# What makes a nanobody better against the YgjP-like metallopeptidase domain?

Target, YgjP-like metallopeptidase domain-containing protein: MKKSATPDWEPLEETVPFDLFKAEVQAWAQRLEVTPHEIHLRPMKRKWASCSSRGRLTFDTELLRQPAEFRREVIVHELLHLKVPNHGPLFKALLRAYLASDS

Starting nanobody: QVQLVESGGGSVQAGGSLRLSCAASGNTYSIDTMGWFRQAPGKEREGVAALYTVSGYTYYADSVKGRFTVSLDNAKNTVYLQMNSLKPEDTALYYCAAATELVPIGRLRPEDYDYWGQGTQVTVSA

Computed backbone of the complex, before any changes:
């Protein structure tokens, strides 16, 4: 099979259960050796997720309708802010490394 | 801060092709999302295509799907818009945009983007 050079983004027909999503977040938190203070799900206007300075992670409710690999990117991206707060070369290198190792 | 500079615009007959470039400079590691928007005279700015810089996921407006391709060269911090099978309706000022967040690219909303280029004109004659 030939691999696509760039995947197309398209939402799923059905919503992933919140309990499964929360388990994904907790599993990645353990793998990254971080401890989020709170995990919330609510509608968000501009972005898929946010991380407060006190470690509250908030995810947009529509994320549960996104493909699994995109949900993973969002989860790892937000959890990494608990480990490396600034978007710099280290943040991006770690993000790519964690996402590649799970494939 | 991030600076974006578009190039590659011009005039072409319907059915032709153009490739736009958008070179990013400054704090480019902060960029999570990049996109292309356009504004025709008398119209509101509308989304054309967008992508996430790490995963490479893309999204296209229905009006350009199958004709336009967005891509990223990470080494050059440059996003491209390959435009094929151009129509007079594609005539517009094309803007490159970037966001420092993972924004919903399926919505192509200008208000989600933090940085904008000055635009490059594309004119498609019948």
């Amino acid at each position: 099979m030939k691999k696509s050079a760039t995947p197309d983004w398209e939402p799923l027909e059905e919503t992933v259960p919140f309990d499964l999503f929360k388990a994904e977040v907790q599993a990645w938190a353990q793998r990254l050796e971080v401890t989020p203070h709170e995990i919330h799900l609510r509608p968000m206007k501009r972005k898929w997720a946010s991380c407060s300075s006190r470690g509250r992670l908030t995810f947009d409710t529509e994320l549960l309708r996104q493909p699994a690999e995109f949900r993973r990117e969002v989860i790892v991206h937000e959890l990494l802010h608990l480990k490396v707060p600034n978007h710099g070369p280290l943040f991006k290198a770690l993000l790519r490394a964690y996402l590649a190792s799970d494939s | 801060q991030v600076q974006l500079v578009e190039s590659g615009g011009g005039s072409v007959q319907a059915g032709g092709s153009l490739r736009l470039s958008c070179a990013a400079s400054g704090n480019t590691y902060s960029i999570d999302t990049m996109g292309w928007f356009r504004q025709a005279p008398g119209k509101e700015r509308e989304g054309v295509a967008a992508l996430y810089t790490v995963s490479g996921y893309t999204y296209y407006a229905d009006s350009v799907k199958g004709r336009f391709t967005v891509s990223l060269d990470n080494a050059k911090n440059t996003v491209y818009l390959q435009m094929n099978s151009l129509k007079p309706e594609d005539t517009a000022l094309y803007y490159c945009a970037a966001a420092t967040e993972l924004v919903p690219i399926g919505r192509l909303r200008p208000e989600d983007y933090d940085y904008w280029g000055q635009g490059t004109q594309v004119t498609v004659s019948a």

Start with the site. The binder lies across two helical stretches of the target (E69 to H77, and P89 to L99), the loop M44 to W48, the N-terminal residues around P7 and W9, and the H87–G88 turn, with D60 on a nearby strand. H77 begins an HExxH motif, the classic zinc-binding signature of metallopeptidases. The surface is mixed: greasy and aromatic at W9, W48 and F70, positive at K45, R46, K47, K92 and R96, and negative at D60, E69 and E73.

The nanobody reaches it with all three loops: CDR1 (around 27–32), CDR2 (around 52–59) and CDR3 (around 100–114). Numbering is sequential along each chain.

Nothing here was tested at the bench; the structures and the effects on binding are all model predictions. Each design below changes the parent sequence, meaning the best one so far.

## Y to W at position 52, S to A at position 55

Both residues are in CDR2. In the parent sequence, Y52 hydrogen-bonds to the target's W48 and lies against F70, while S55 hydrogen-bonds to E73.

This design is predicted to destabilize the complex strongly, so the parent sequence stays. The model can't place the variant reliably, so there are no new contacts to read. A55 can't make a side-chain hydrogen bond to E73, which probably hurts, but the pair doesn't show which substitution matters more.

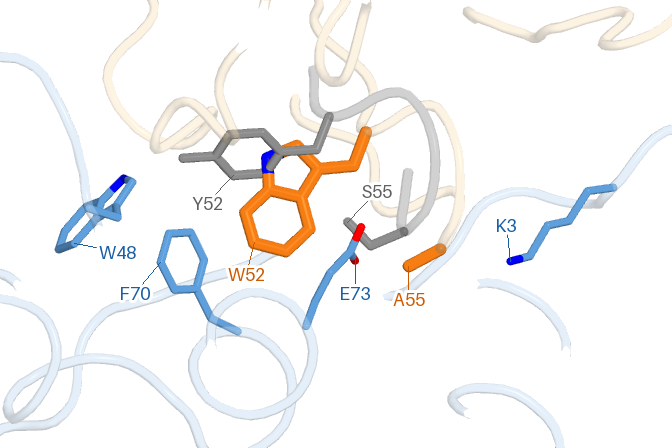
Close-up of Y to W at position 52 and S to A at position 55, with the old side chains in gray, the new ones in orange and target residues K3, W48, F70 and E73 in blue. Throughout, dashed lines are the polar contacts of just the one model drawn; a bond that most other predictions lack is treated as absent in the text.

## I to R at position 105

I105, in CDR3, rests its greasy side chain on the target's W9.

The substitution is expected to reduce affinity by a large margin, and it is dropped. R105 still touches W9, but contacts elsewhere disappear: the hydrogen bond from Y29's backbone to K92, and Y57's contacts with P7 and F70. A likely reason is that a long, charged side chain fits poorly where a compact greasy one sat.

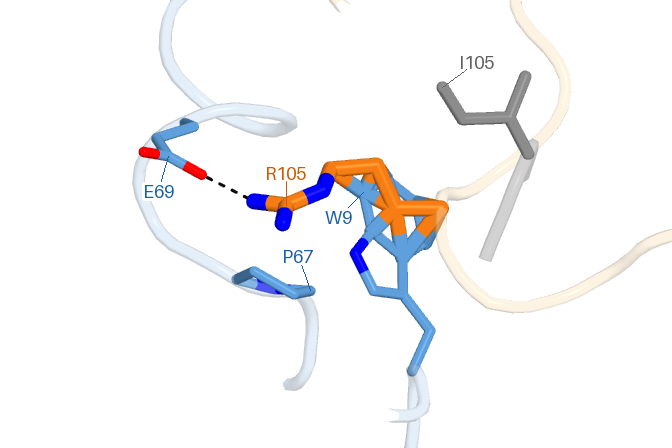
Close-up of I to R at position 105, the old binder laid onto the new pose, with target residues W9, P67 and E69.

## V to R at position 54

V54 sits in CDR2 and nestles against K92, L95 and R96 on a target helix.

With R here, the complex is predicted to be strongly destabilized, and V54 stays. The variant has no dependable pose. Charge offers a plausible explanation: the new R would sit near two positive target residues, K92 and R96.

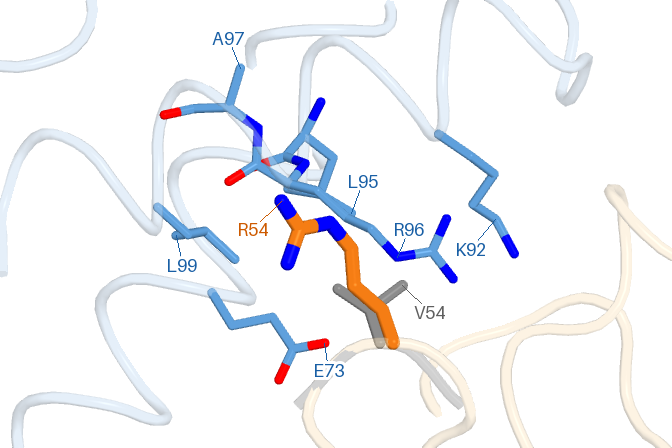
Close-up of V to R at position 54, the variant laid onto the earlier design's pose, with target residues E73, K92, L95, R96, A97 and L99.

## D to V at position 112

D112, late in CDR3, lies against the target's R46 and hydrogen-bonds to it through its backbone.

This design is expected to enhance affinity, and V112 is carried forward into the parent sequence. V112 still lies against R46, and the backbone of neighboring E111 now hydrogen-bonds to R46. However, the salt bridge between D114 and R46 is lost. On balance, the contacts don't explain the gain.

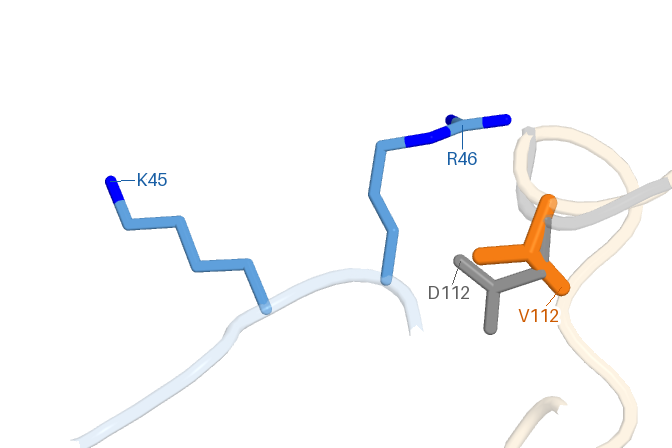
Close-up of D to V at position 112, with target residues K45 and R46.

## N to G at 27, Y to S at 52, Y to G at 59, T to N at 100

N27 (CDR1) and T100 (CDR3) only graze the target's H87. The two CDR2 tyrosines do more: Y52 holds W48 and F70, and Y59 covers W9.

Together, the four substitutions are predicted to destabilize the complex strongly, and none is kept. The pose is too uncertain to read. Losing two aromatic rings from an aromatic patch is the likeliest problem, though the design can't separate the four effects.

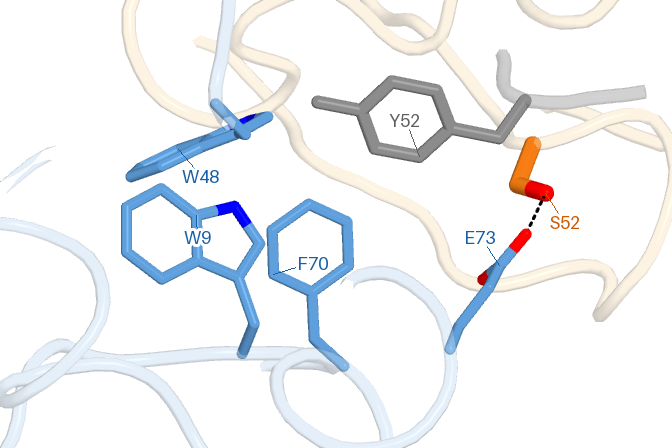
Close-up of Y to S at position 52, with target residues W9, W48, F70 and E73.

## V to D at 54, Y to L at 57, L to Y at 102, E to Q at 111

V54 contacts K92, L95 and R96. Y57, also in CDR2, lies against P7 and F70 and hydrogen-bonds to E69. In CDR3, L102 sits against V74 and H77 and shares a backbone-to-backbone hydrogen bond with W48, while E111's backbone bonds to R46.

Affinity is expected to fall sharply, and the parent sequence is unchanged. Again there is no trustworthy pose. L57 can't hydrogen-bond to E69 through its side chain, which may contribute, but the blame can't be divided among four substitutions.

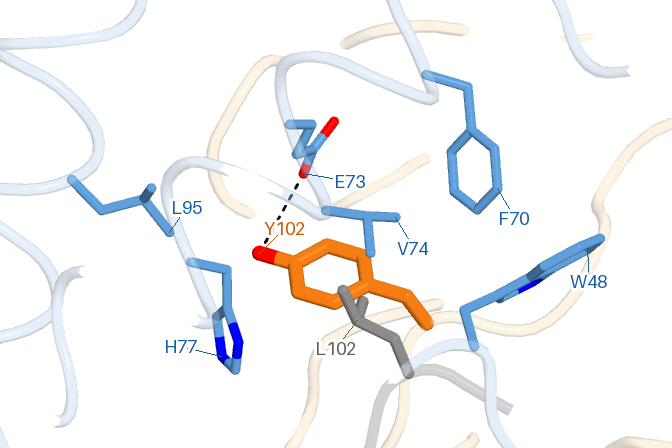
Close-up of L to Y at position 102, with target residues W48, F70, E73, V74, H77 and L95.

## Y to I at 57, E to Q at 101, I to F at 105, V to Y at 112

Y57 touches P7, F70 and E69. In CDR3, E101 forms a salt bridge with K47, I105 now only brushes W9, and V112 lies against R46.

This combination is predicted to destabilize the complex by a wide margin, and it is set aside. F105 gains a firmer contact with W9, and Y112 keeps R46. Q101 scarcely meets R46 and K47, and hydrogen bonds from Y29, L102 and R109 vanish. One probable factor is that neutral Q101 can't form a salt bridge with K47.

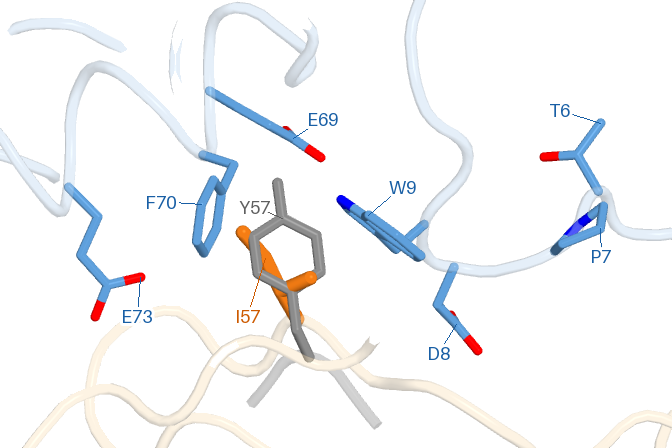
Close-up of Y to I at position 57, with target residues T6, P7, D8, W9, E69, F70 and E73.

## Y to W at position 52

Here the tyrosine that hydrogen-bonds to W48 and lies against F70 is replaced on its own.

The single substitution is expected to reduce affinity greatly, so Y52 remains. W52 actually touches more of the target: W48, F70, E73 and V74. What it lacks is the hydrogen bond to W48, and the extra packing apparently doesn't compensate.

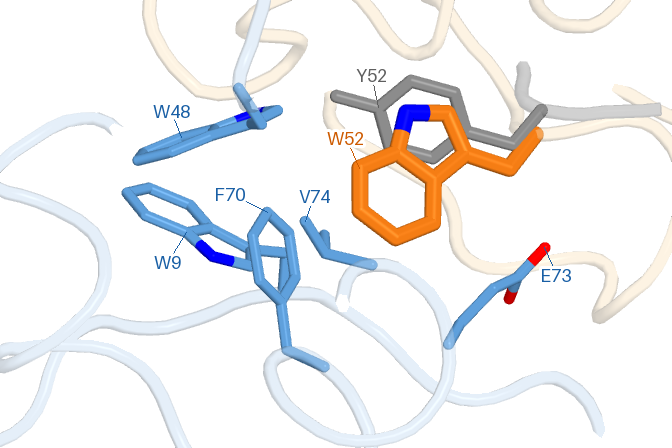
Close-up of Y to W at position 52, with target residues W9, W48, F70, E73 and V74.

## Y to T at position 59, L to I at position 102

Y59 lies against W9. L102 contacts V74 and H77 while its backbone pairs with that of W48.

The pair is predicted to destabilize the complex strongly, and the parent sequence holds. T59 has no lasting contact with the target. I102 keeps its old contacts and adds F70, and P104 gains R46. This contact list doesn't show which substitution does the damage.

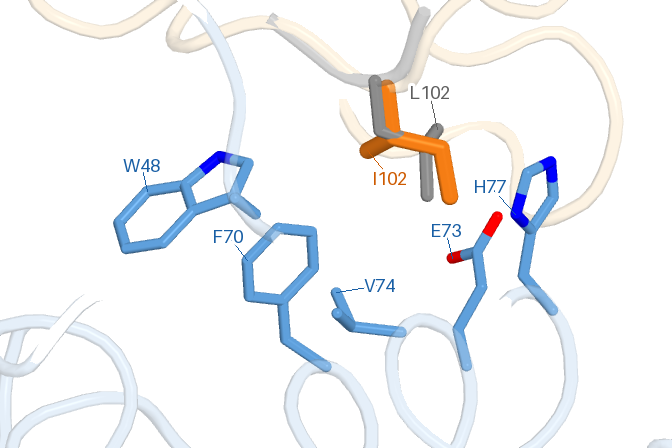
Close-up of L to I at position 102, with target residues W48, F70, E73, V74 and H77.

## L to F at position 102

The same leucine, set against V74 and H77, changes alone.

Affinity is expected to drop heavily, and L102 stays. F102 retains the backbone pairing with W48 and adds E73 to its contacts. Meanwhile, Y29's backbone hydrogen bond moves from K92 to H87, and T53 gains one to K92. With so little lost, the bulk of the ring in a space that suits leucine is a reasonable suspect.

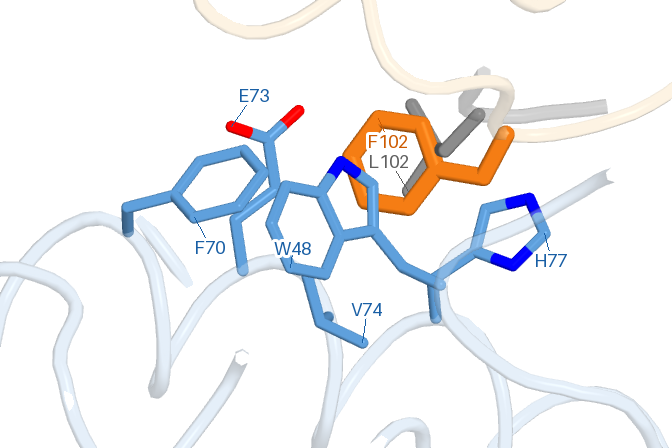
Close-up of L to F at position 102, with target residues W48, F70, E73, V74 and H77.

## Y to R at position 29

Y29 is a CDR1 residue. Its ring covers G88, P89 and K92, and its backbone hydrogen-bonds to K92.

The substitution is predicted to destabilize the complex, though not drastically, and it is not adopted. R29 keeps the backbone bond and still meets G88 and P89, but its side chain no longer covers K92. Repulsion between the two positive charges probably contributes.

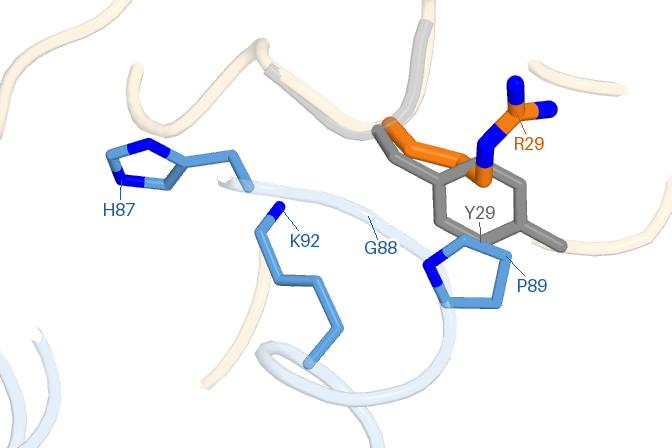
Close-up of Y to R at position 29, with target residues H87, G88, P89 and K92.

## Y to T at position 59, P to L at position 104

Y59 lies against W9, and P104, near the tip of CDR3, touches W48.

Predicted stability is essentially unchanged, and the parent sequence is kept. T59 now rests on P7. L104 spreads over K45, R46, K47 and W48 and adds a backbone-to-backbone hydrogen bond with R46. Gains at 104 may offset the lost ring at 59.

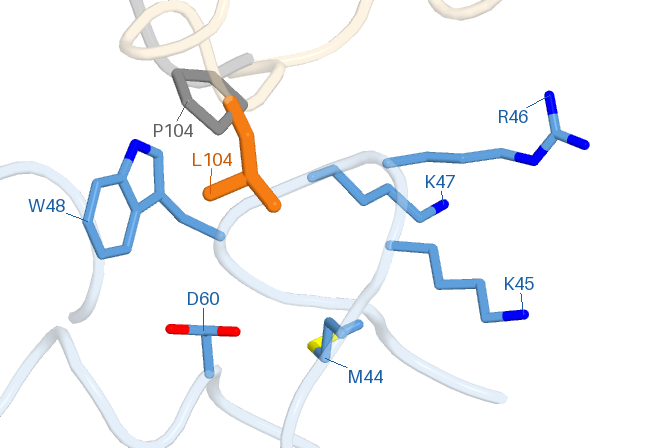
Close-up of P to L at position 104, with target residues M44, K45, R46, K47, W48 and D60.

## Y to F at 52, V to T at 54, G to D at 56, P to F at 104

Y52 holds W48 and F70, V54 covers K92, L95 and R96, and P104 touches W48. G56, in CDR2, has no lasting target contact.

The four together are expected to reduce affinity severely, and none is carried forward. The predicted pose is unreliable. F52 has no hydroxyl, so it can't replace the hydrogen bond to W48; that may be part of the loss, alongside three other changes.

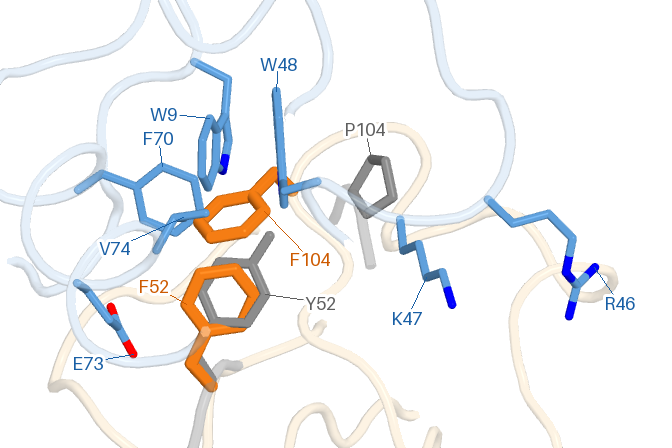
Close-up of P to F at position 104 and Y to F at position 52, the variant laid onto the earlier design's pose, with target residues W9, R46, K47, W48, F70, E73 and V74.

## N to E at position 27

N27, at the edge of CDR1, only grazes H87.

This design is predicted to be neither more nor less stable in any meaningful way, and N27 stays. E27 loses even the light touch on H87, while T58 now rests on T6. With so little contact to begin with, the position probably has little to lose.

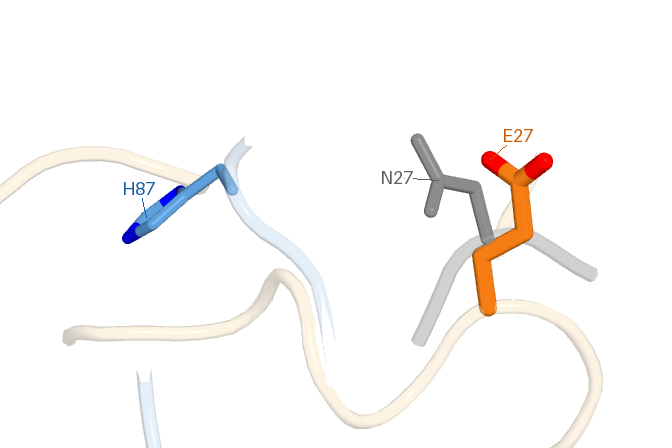
Close-up of N to E at position 27, with target residue H87.

## T to N at position 58, P to K at position 104

T58, in CDR2, lightly meets T6, P7 and W9. P104 touches W48.

The pair is predicted to stabilize the complex, and both substitutions enter the parent sequence. N58 hydrogen-bonds to T6. K104 forms a salt bridge with D60, hydrogen-bonds to the backbone of M44, pairs backbone to backbone with R46, and lies along R46, K47 and W48. The opposite charges of K104 and D60 are a likely source of the gain, though N58 may share in it.

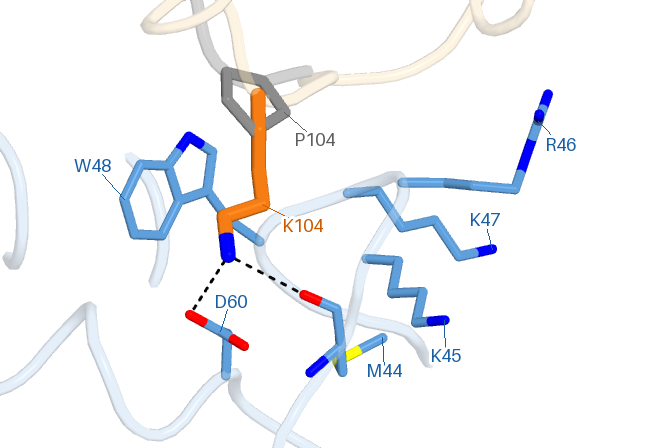
Close-up of P to K at position 104, with target residues M44, K45, R46, K47, W48 and D60.

## Y to R at 57, G to A at 106, R to E at 107, V to D at 112

Y57 lies against W9, E69 and F70 and hydrogen-bonds to E69. V112 covers R46. G106 and R107, in CDR3, make no lasting contact.

This combination is expected to enhance affinity, and all four substitutions are carried forward. R57 keeps W9 and F70. D112, the starting residue restored, regains its backbone hydrogen bond to R46. A106 and E107 still touch nothing, while T53 gains a hydrogen bond to K92. A positive R57 near acidic E69 and E73 may help, but no single substitution can claim the gain.

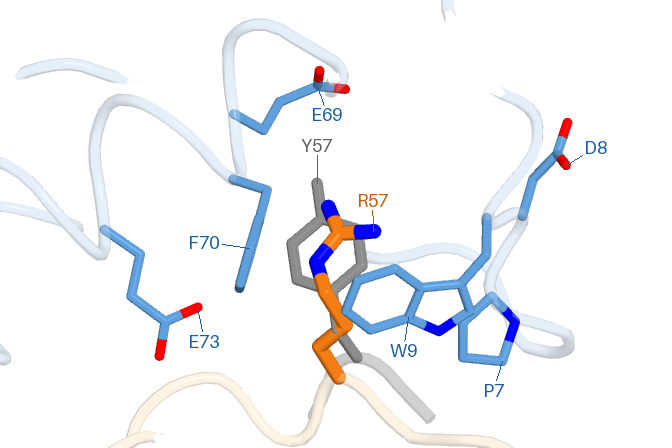
Close-up of Y to R at position 57, with target residues P7, D8, W9, E69, F70 and E73.

## Y to I at 29, T to L at 100, R to Q at 109, D to Q at 112

Y29 covers G88, P89 and K92, and T100 grazes H87. R109, in CDR3, reaches the backbone of K45 with its side chain and lies against that residue. D112 holds R46.

The design is predicted to destabilize the complex, and the parent sequence stays. I29 and L100 keep their contacts, and Q112 adds a side-chain hydrogen bond to R46's backbone. Q109, however, loses the target entirely. This shorter side chain is the likeliest weak point, though the design doesn't isolate it.

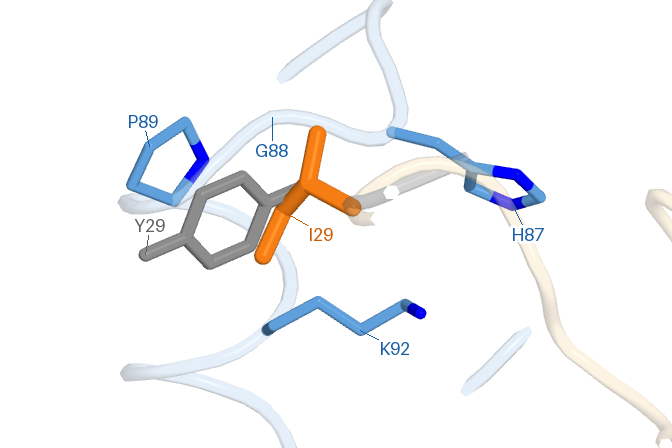
Close-up of Y to I at position 29, with target residues H87, G88, P89 and K92.

## T to E at 28, T to E at 53, S to H at 55, L to F at 102

T28, in CDR1, brushes K92, and T53, in CDR2, hydrogen-bonds to it. S55 bonds to E73, and L102 sits against V74 and H77.

Affinity is expected to fall, and none of the four is kept. Several contacts look better: E53 forms a salt bridge with K92, H55 meets E73, H77 and L95, and R57 pairs with E73. Against that, Y29 and I31 lose their backbone hydrogen bonds to K92. F102 may again be too bulky, but the group leaves this open.

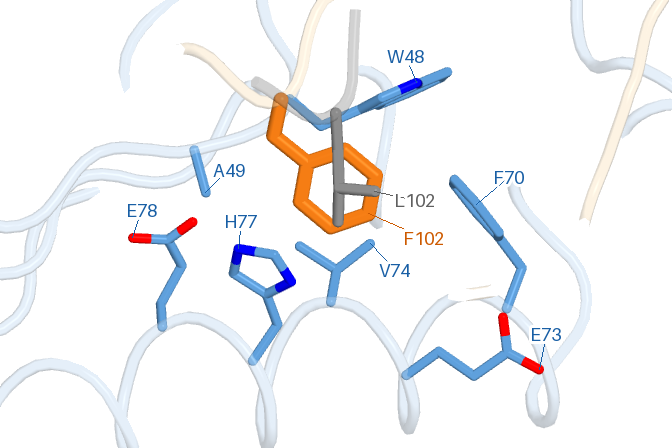
Close-up of L to F at position 102, with target residues W48, A49, F70, E73, V74, H77 and E78.

## The best design overall

The best sequence is the one carrying R57, N58, K104, A106 and E107, with D112 as in the start. It is predicted to be far more stable in complex than the starting nanobody.

Final nanobody: QVQLVESGGGSVQAGGSLRLSCAASGNTYSIDTMGWFRQAPGKEREGVAALYTVSGRNYYADSVKGRFTVSLDNAKNTVYLQMNSLKPEDTALYYCAAATELVKIAELRPEDYDYWGQGTQVTVSA

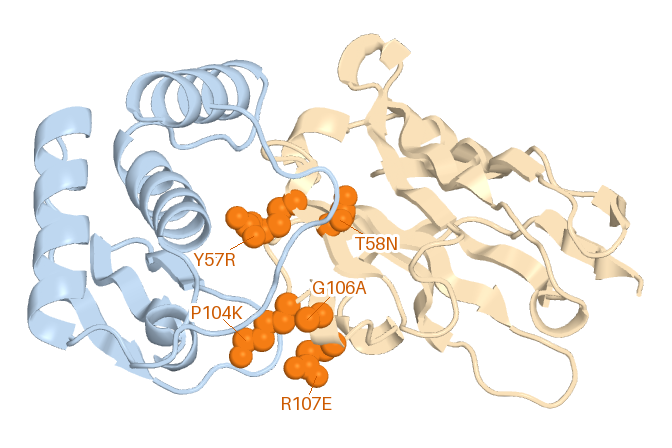
The whole final complex, with the target in pale blue, the binder in pale orange and the side chains that differ from the start as orange spheres.

## What this target wants from a binder

The predictions favor a greasy and aromatic core with well-placed charges around it. At 52, keep tyrosine: it offers both a ring for F70 and a hydrogen bond to W48, and tryptophan alone costs a lot. At 102, keep leucine against V74 and H77; phenylalanine alone does badly, and isoleucine and tyrosine appear only in losing groups. Small greasy residues also suit 54 and 105, where arginine alone is strongly disfavored.

Charge depends on the neighborhood. Near K92 and R96, avoid added positive charge, as R29 and R54 both suggest. Near D60, a lysine at 104 looks favorable, and arginine at 57 is at least compatible with a gain beside E69 and E73. E101 opposite K47 and R109 at K45 look worth keeping, though each was replaced only within a group. So does S55, whose two replacements both came in losing groups.

Some positions are looser. Position 27 tolerates glutamate, and 59 tolerates threonine when 104 changes too. Position 112 remains unsettled, since both valine and aspartate appear in improved designs. Finally, don't just count contacts: W52 and F102 both touch more of the target, yet both are predicted to bind much less well.